Interviewer: What surface does this minibinder cover?

Designer: It covers a largely hydrophobic stretch of beta strands, with the adjoining loops, on an IS6 family transposase from a Candidatus Bathyarchaeota archaeon. The binder has 87 residues and rests its second and third helices there. Every structure here, and every gain, loss or lack of change in binding, is computed rather than measured.

Interviewer: The target sequence, possibly one domain of the protein, is: MSVNPSRIVRRLIALDETCVKVNGLDYWVYAVLDVDRNEVLSMRVYPSRNILTTKQFIDEVLNYCIGRPEFIVDNAPWLKHALEELGLTYNTEPFR

The starting binder is: MSEEEIDKIIDKILEKLGKRFEENSVKEGKRALILKFEAAAELIEEIAEFIDEELKEEKNEEKVVEIFQSIIDMAAEKFRELLKKLQ

Co-folded model of the target and the binder:
């Protein structure tokens, strides 16, 4: 695990997931970027994709943030549900 | 599979990705963000292919996650450094 990012004011956080196969089984890797600072905050592997692990990952990201960042995410229902349950603002069309 | 061999593989992947960023002059906005996540996805996919080859008989998901995360942590640190050079 890399050294934890500093807890600082962060405005805009982009999050994406990648699904890959290892030995015929699916794994999901979440990656999150502080857009203004061009900084990778975290990358995590999960053996399943569900709202619970998504919320746990978002909570980890928030540990590196002072303030209430806006999230840029794909239009994925579980990502939106997790952010909504955590009371966070998100944008699925950031560059309309 | 030694830590040094893994580190060299990560360096080769990131060198290729770094050249791709240099060939693209876009540093901000939607296109830049897309390129960064496409690079992250390629890094993740290449690590997965490496693990698939090295651990092709391993079916314990917890062990695969542990090894995958370990390699990703090494790669993420270097990827972070690469992105900082683009600022």
């Amino acid at each position: 695990m890399s050294v934890n990012p500093s807890r600082i004011v962060r405005r805009l956080i982009a999050l994406d997931e990648t699904c890959v196969k290892v030995n015929g089984l699916d794994y999901w890797v979440y990656a999150v970027l502080d857009v203004d600072r061009n900084e990778v905050l975290s990358m995590r592997v999960y053996p399943s994709r569900n709202i619970l692990t998504t919320k746990q990952f978002i909570d980890e990201v928030l540990n590196y943030c002072i303030g209430r960042p806006e999230f840029i995410v794909d239009n994925a229902p579980w990502l939106k549900h997790a952010l909504e349950e955590l009371g966070l603002t998100y944008n699925t069309e950031p560059f309309r | 599979m030694s830590e040094e061999e893994i580190d060299k593989i990560i360096d080769k992947i990131l060198e290729k990705l770094g050249k791709r960023f240099e060939e693209n002059s876009v540093k901000e906005g939607k296109r830049a963000l897309i390129l960064k996540f496409e690079a992250a996805a390629e890094l993740i996919e290449e690590i997965a292919e490496f693990i698939d080859e090295e651990l092709k008989e391993e079916k314990n998901e917890e062990k695969v996650v542990e090894i995958f995360q370990s390699i990703i942590d090494m790669a993420a640190e270097k990827f972070r450094e690469l992105l900082k050079k683009l600022q």

Each variant makes swaps in the running best binder. What happens with L33→A, A48→V and F68→Y?

Designer: Binder L33 touches target A14, I72 and F95, A48 meets target V20, and F68 covers target V20, V29 and V45. Together the swaps are predicted to diminish binding sharply. Valine and tyrosine keep those partners, while alanine reaches only target V35. Lost packing or a buried hydroxyl could be responsible.

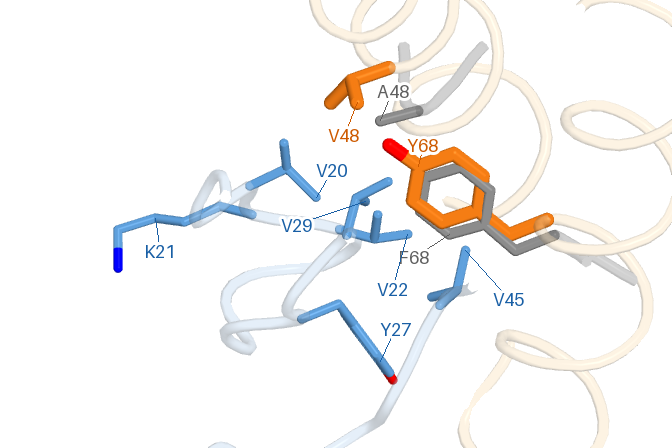
F68→Y and A48→V near target V20, V29 and V45, with old side chains gray, new ones orange and target residues blue. Only one of the repeated predictions is pictured each time, with dashes for its possible hydrogen bonds; the text follows the consensus of the predictions, so the two can differ.

Interviewer: What about V65→A?

Designer: This third-helix valine lies against target Y27, V45 and P47. Predicted binding holds steady. Alanine keeps only Y27, suggesting the other contacts are dispensable. The starting design remains the running best.

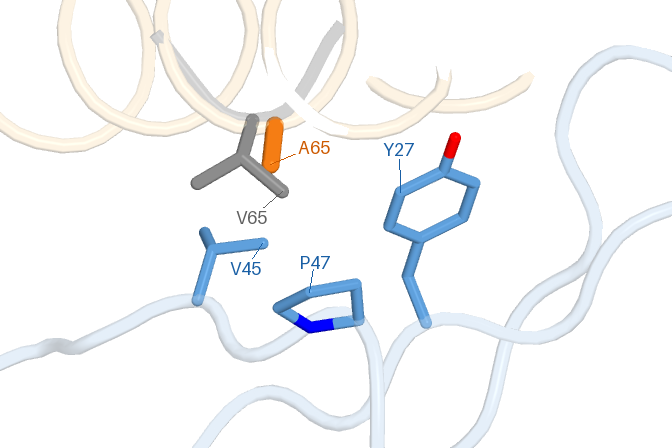
V65→A beside target Y27, V45 and P47.

Interviewer: And L83→K?

Designer: Late in the third helix, the leucine's backbone hydrogen-bonds to target N38. This swap alone is predicted to diminish binding greatly. Lysine hardly reaches N38, and binder I72 loses target V29 and V45. The binder may sit differently, though the contacts don't show why.

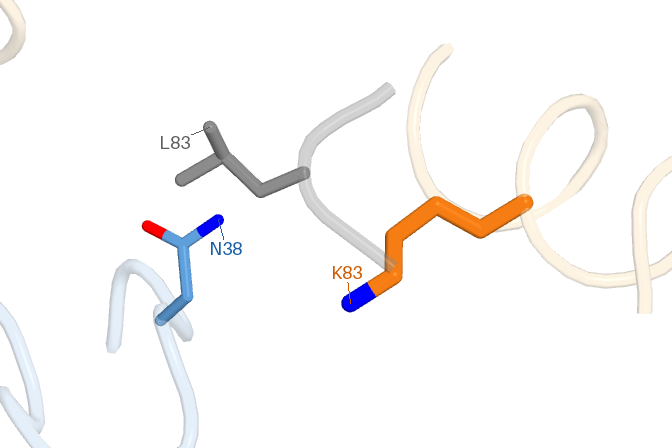
L83→K near target N38, with the old binder laid onto the new pose.

Interviewer: How do F37→P, F68→Y and Q87→N fare?

Designer: Binder F37 rests on target A14, L15, D16 and A31, F68 covers the target valines, and terminal Q87 grazes target N38. The combination is predicted to diminish binding severely. Proline touches target D16 and F95, tyrosine adds target V22, and asparagine stays peripheral. Proline may distort the second helix, but its effect isn't isolated.

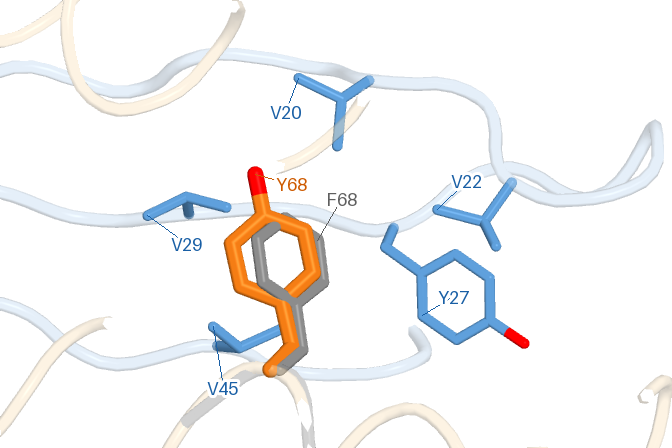
F68→Y among target V20, V22, V29 and V45.

Interviewer: What of K36→M, D52→E and F68→L?

Designer: Binder K36 touches target L33 and hydrogen-bonds to target N38, D52 bonds to the target's N23 backbone, and F68 sits on the valines. These swaps are predicted to diminish binding markedly. Methionine moves to target V40, glutamate has no steady partner, and leucine trades target V20 and V29 for V22 and Y27. Both lost hydrogen bonds and altered packing could matter.

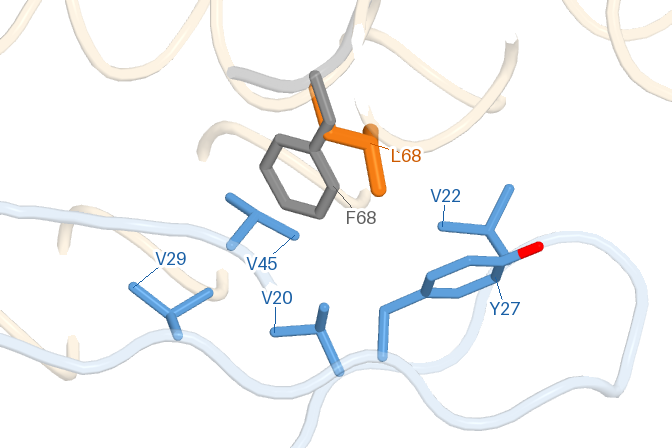
F68→L with target V20, V22, Y27, V29 and V45.

Interviewer: And L14→I, E38→Q and E61→K?

Designer: Binder L14 and E38 have no lasting target contact, while E61, early in the third helix, touches target Y27 and P47. This set is predicted to boost binding and becomes the running best. Lysine adds target L25 and hydrogen bonds to the target's D26 and P47 backbones. Glutamine brushes target F95, and isoleucine stays away. Unlike glutamate, lysine can donate hydrogen bonds to carbonyls, a plausible reason, although the three swaps share the credit.

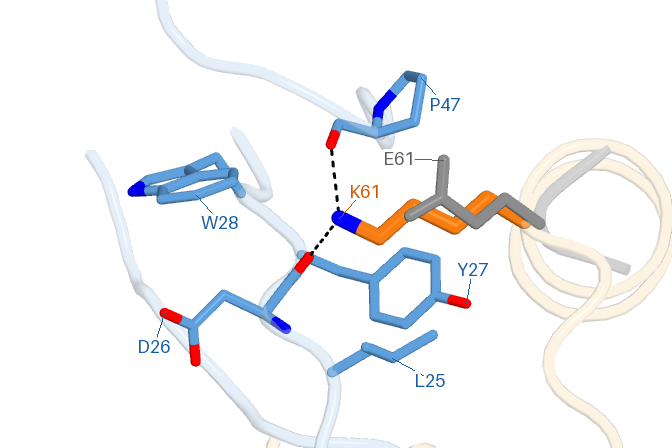
E61→K beside target L25, D26, Y27 and P47.

Interviewer: On that background, what do K30→R, A40→V and I44→A do?

Designer: Binder K30 now forms a salt bridge with target E93, A40 grazes target M43, and I44 touches target T18, V20, V29 and M43. Predicted binding is about level, so the swaps aren't kept. Arginine loses the bridge, alanine retains only V29, and valine reaches target A31. New packing may offset the losses.

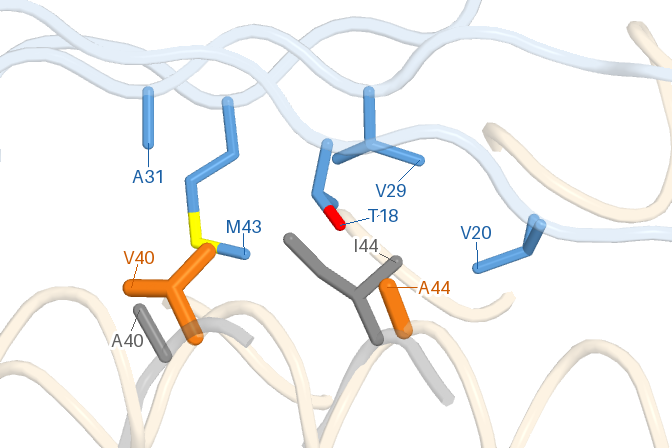
I44→A and A40→V near target T18, V20, V29, A31 and M43.

Interviewer: What about K36→M, K61→Q and L83→K?

Designer: Binder K36 and L83 hydrogen-bond to target N38, and K61 to target D26 and P47. The variant is predicted to diminish binding steeply. Methionine exchanges N38 for target L33, glutamine packs without the backbone bonds, and the new lysine bonds to N38's backbone. L83→K might suffice, given its effect alone.

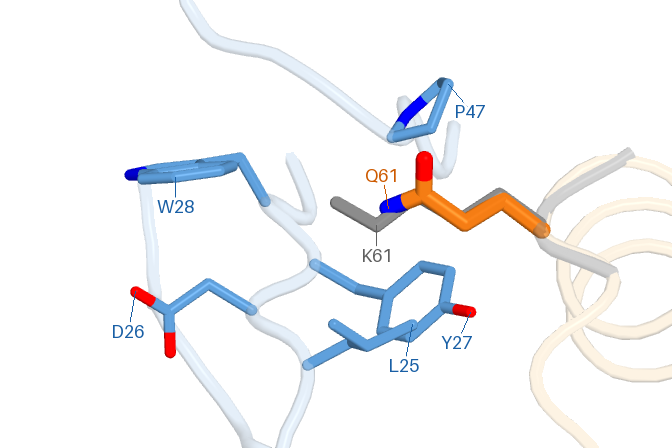
K61→Q beside target L25, D26, Y27 and P47.

Interviewer: And E81→A?

Designer: This third-helix glutamate has no steady target partner. Predicted binding is essentially unchanged. Alanine has none either, which probably explains the result, and it isn't carried forward.

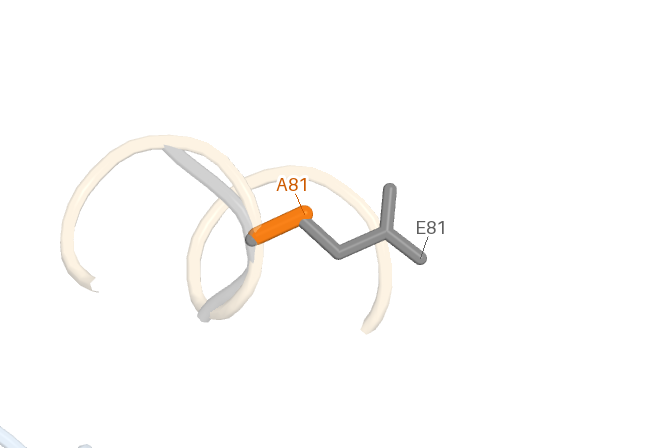
E81→A, with no target residue close enough to draw.

Interviewer: How about D52→E, K59→E and F68→V?

Designer: Binder D52 and loop residue K59 bond to the target's N23 backbone, K59 also touches target L25, and F68 spans the valines. The trio is predicted to diminish binding substantially. Both bonds disappear, binder E52 meets target K21, and V68 reaches only target V45. Valine may be too short to cover this patch.

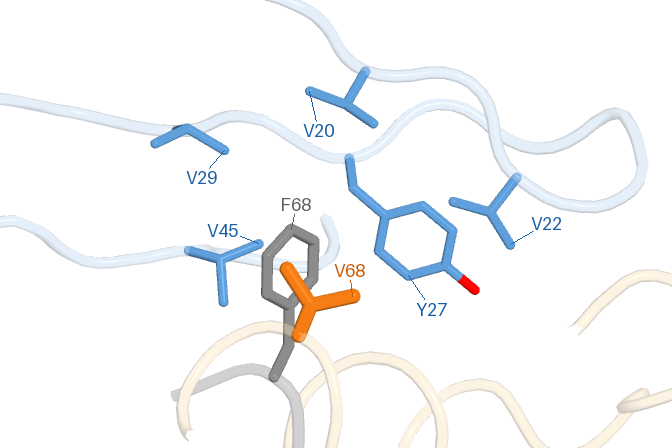
F68→V among target V20, V29 and V45.

Interviewer: What does D52→E do alone?

Designer: The aspartate bonds to the target's N23 backbone from the second helix. Predicted binding stays similar, and the running best stands. Glutamate preserves that bond, so the earlier losses probably require the accompanying swaps.

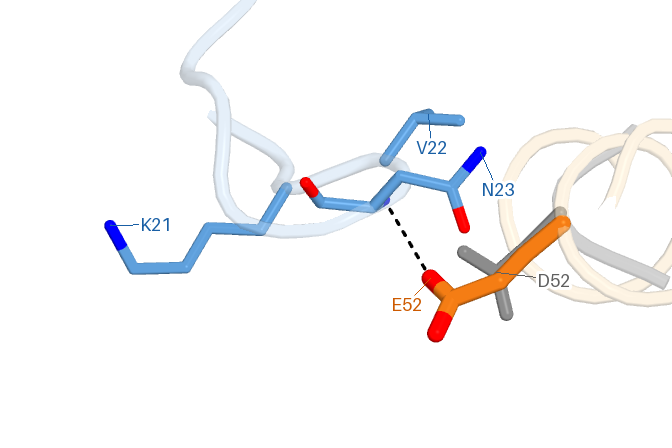
D52→E beside target K21, V22 and N23.

Interviewer: And D52→S, F68→V and I72→W?

Designer: Binder D52 holds target N23, F68 covers the valines, and I72, a helical turn along, touches target V29, M43 and V45. These are predicted to diminish binding heavily. Serine still bonds to N23, but valine keeps only V45, and tryptophan only M43, adding a bond to its backbone. Extra bulk at one position apparently doesn't replace coverage at the other.

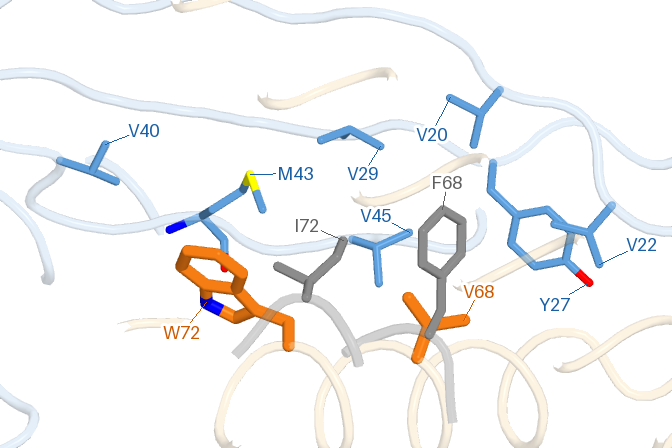
I72→W and F68→V near target V20, V29, M43 and V45.

Interviewer: What happens with F37→K, K59→E and L83→K?

Designer: Binder F37 contacts target A14, L15, D16, A31 and F95, K59 contacts target N23 and L25, and L83 bonds to target N38. The swaps are predicted to diminish binding by a wide margin. Binder K37 gives up its packing for a salt bridge with target D74, E59 keeps only L25, and K83 bonds to N38's backbone. Lost hydrophobic contact may compound the cost of L83→K.

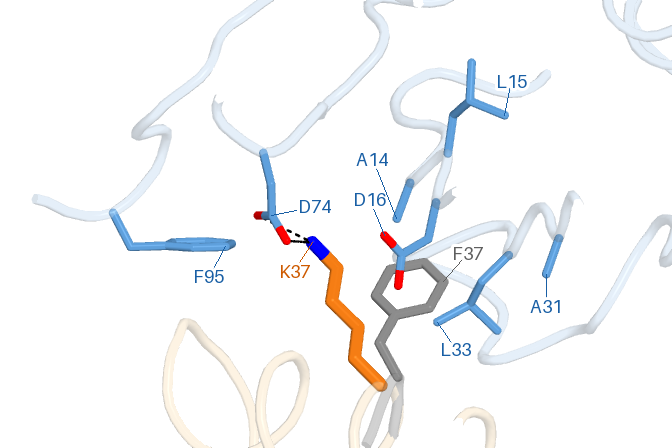
F37→K among target A14, D16, D74 and F95.

Interviewer: And E58→Y?

Designer: This loop residue bonds through its backbone to target N23. Predicted binding scarcely moves, so glutamate stays. Tyrosine makes the same bond, presumably because the side chain isn't involved.

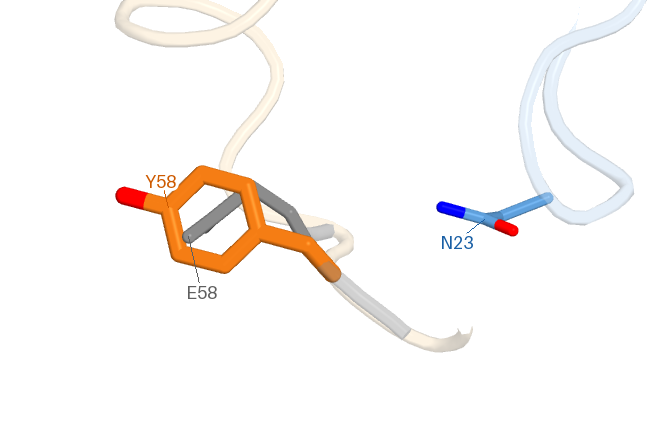
E58→Y beside target N23.

Interviewer: What about F37→M?

Designer: The ring lies against target A14, L15, D16, A31 and F95. Methionine is predicted to boost binding and joins the running best. It trades target A31 for target L33 and keeps the rest, while binder Q38 gains a bond to the target's F95 backbone. A flexible nonpolar chain may fit this surface better than a rigid ring.

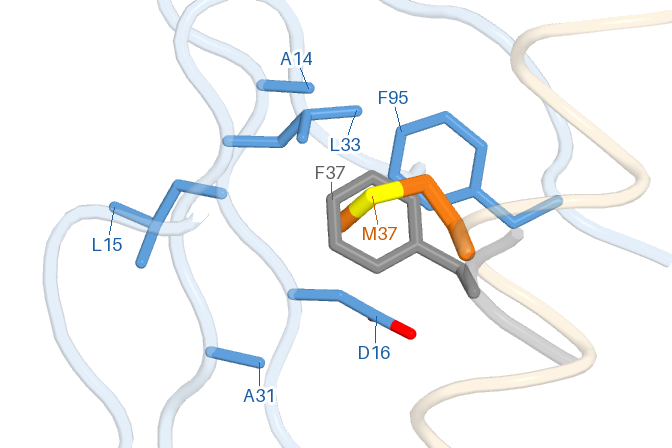
F37→M among target A14, L15, D16, A31, L33 and F95.

Interviewer: How does K30→R fare alone?

Designer: The lysine packs against target E93 and forms a salt bridge with it. The predicted effect is neutral, and lysine stays. Arginine keeps both interactions, suggesting either positive side chain serves.

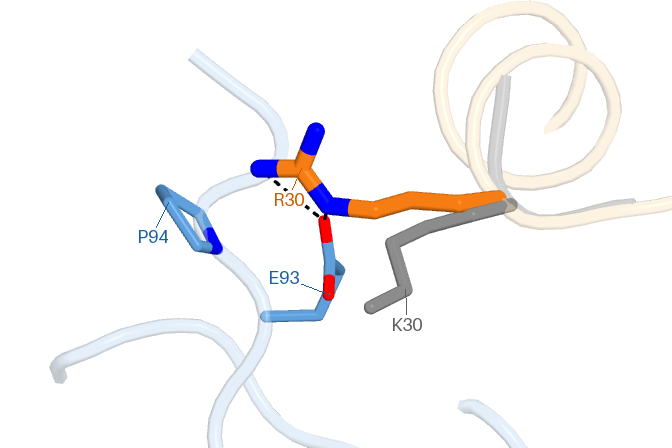
K30→R near target E93 and P94.

Interviewer: And A76→L?

Designer: This third-helix alanine only skims target M43. Predicted binding remains comparable, so the swap isn't adopted. Leucine reaches target S2 and V40, but binder I72 loses target V29, and L83 loses its bond to target N38. Gains and losses may cancel.

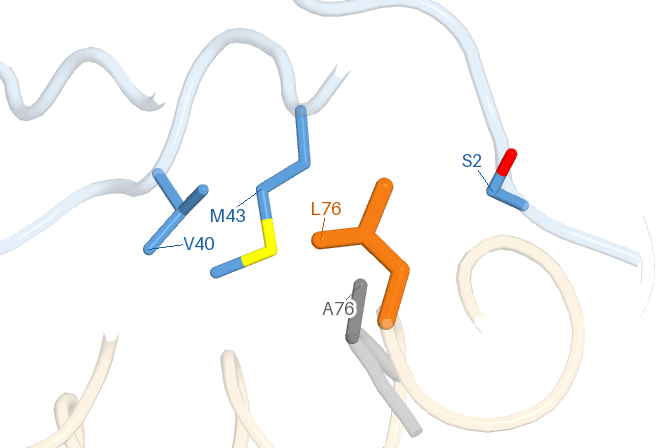
A76→L beside target S2, V40 and M43.

Interviewer: What of K36→R, A41→P and I72→M?

Designer: Binder K36 contacts target L33 and N38, A41 grazes target T18, and I72 touches target V29, M43 and V45. This variant is predicted to diminish binding strongly. Arginine keeps the N38 bond, methionine adds target R44, and proline makes only glancing contacts. Binder L33 and I34 lose target F95, so proline may be disturbing their helix.

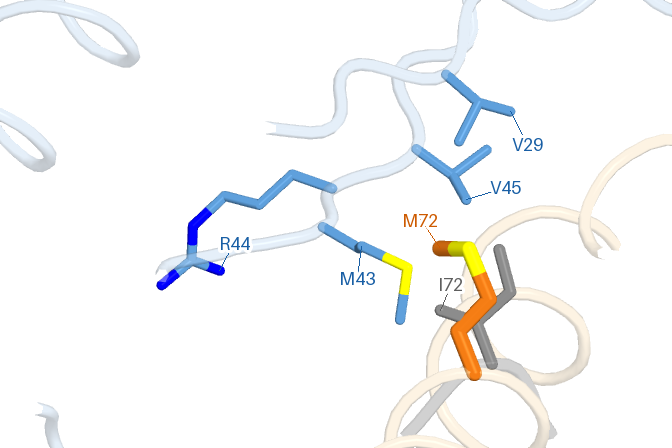
I72→M among target V29, M43, R44 and V45.

Interviewer: And M37→K, K56→R and V65→E?

Designer: Binder M37 covers target A14, L15, D16, L33 and F95, K56 brushes target N23, and V65 meets target Y27, V45 and P47. The set is predicted to diminish binding. Lysine forms salt bridges with target D16 and D74 but loses the nonpolar partners, arginine still only brushes N23, and glutamate keeps just P47. The charge pairs apparently don't repay the lost packing.

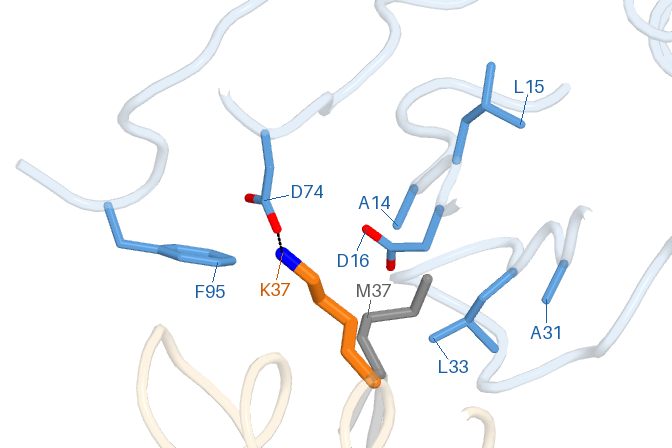
M37→K near target A14, D16, L33, D74 and F95.

Interviewer: Which design comes out best overall?

Designer: The one carrying L14→I, F37→M, E38→Q and E61→K. Together these are predicted to boost binding over the start, and the interface is modelled with confidence.

Its sequence is: MSEEEIDKIIDKIIEKLGKRFEENSVKEGKRALILKMQAAAELIEEIAEFIDEELKEEKNKEKVVEIFQSIIDMAAEKFRELLKKLQ

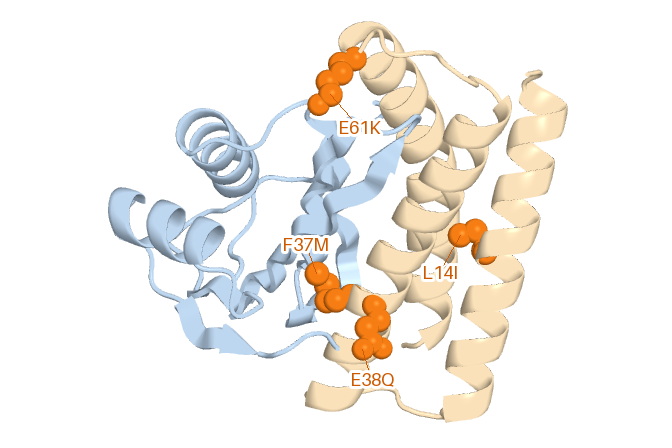
The whole final complex, with the target pale blue, the binder pale orange and side chains that differ from the start as orange spheres.

Interviewer: So what does this target want from a binder?

Designer: The predictions favor nonpolar coverage of its strands, bordered by hydrogen bonds. At binder position 37, facing target A14, L15 and F95, they prefer methionine to phenylalanine, the only gain traced to a single swap. They favor keeping binder F68 and I72 over target V20, V29, M43 and V45. Every variant replacing either fares much worse, though always with other swaps present.

Around the edges, they favor binder K61 reaching the target's D26 and P47 backbones, in company with I14 and Q38. They also favor keeping binder L83 and a hydrogen-bond donor at 36, both near target N38. Either acidic residue serves at binder 52, and lysine or arginine at 30, while 58, 65, 76 and 81 each tolerate the single swap tried.

They argue against lysine at binder 83 and, less directly, against proline in the second helix, charge at 37, and smaller or more polar side chains at 68.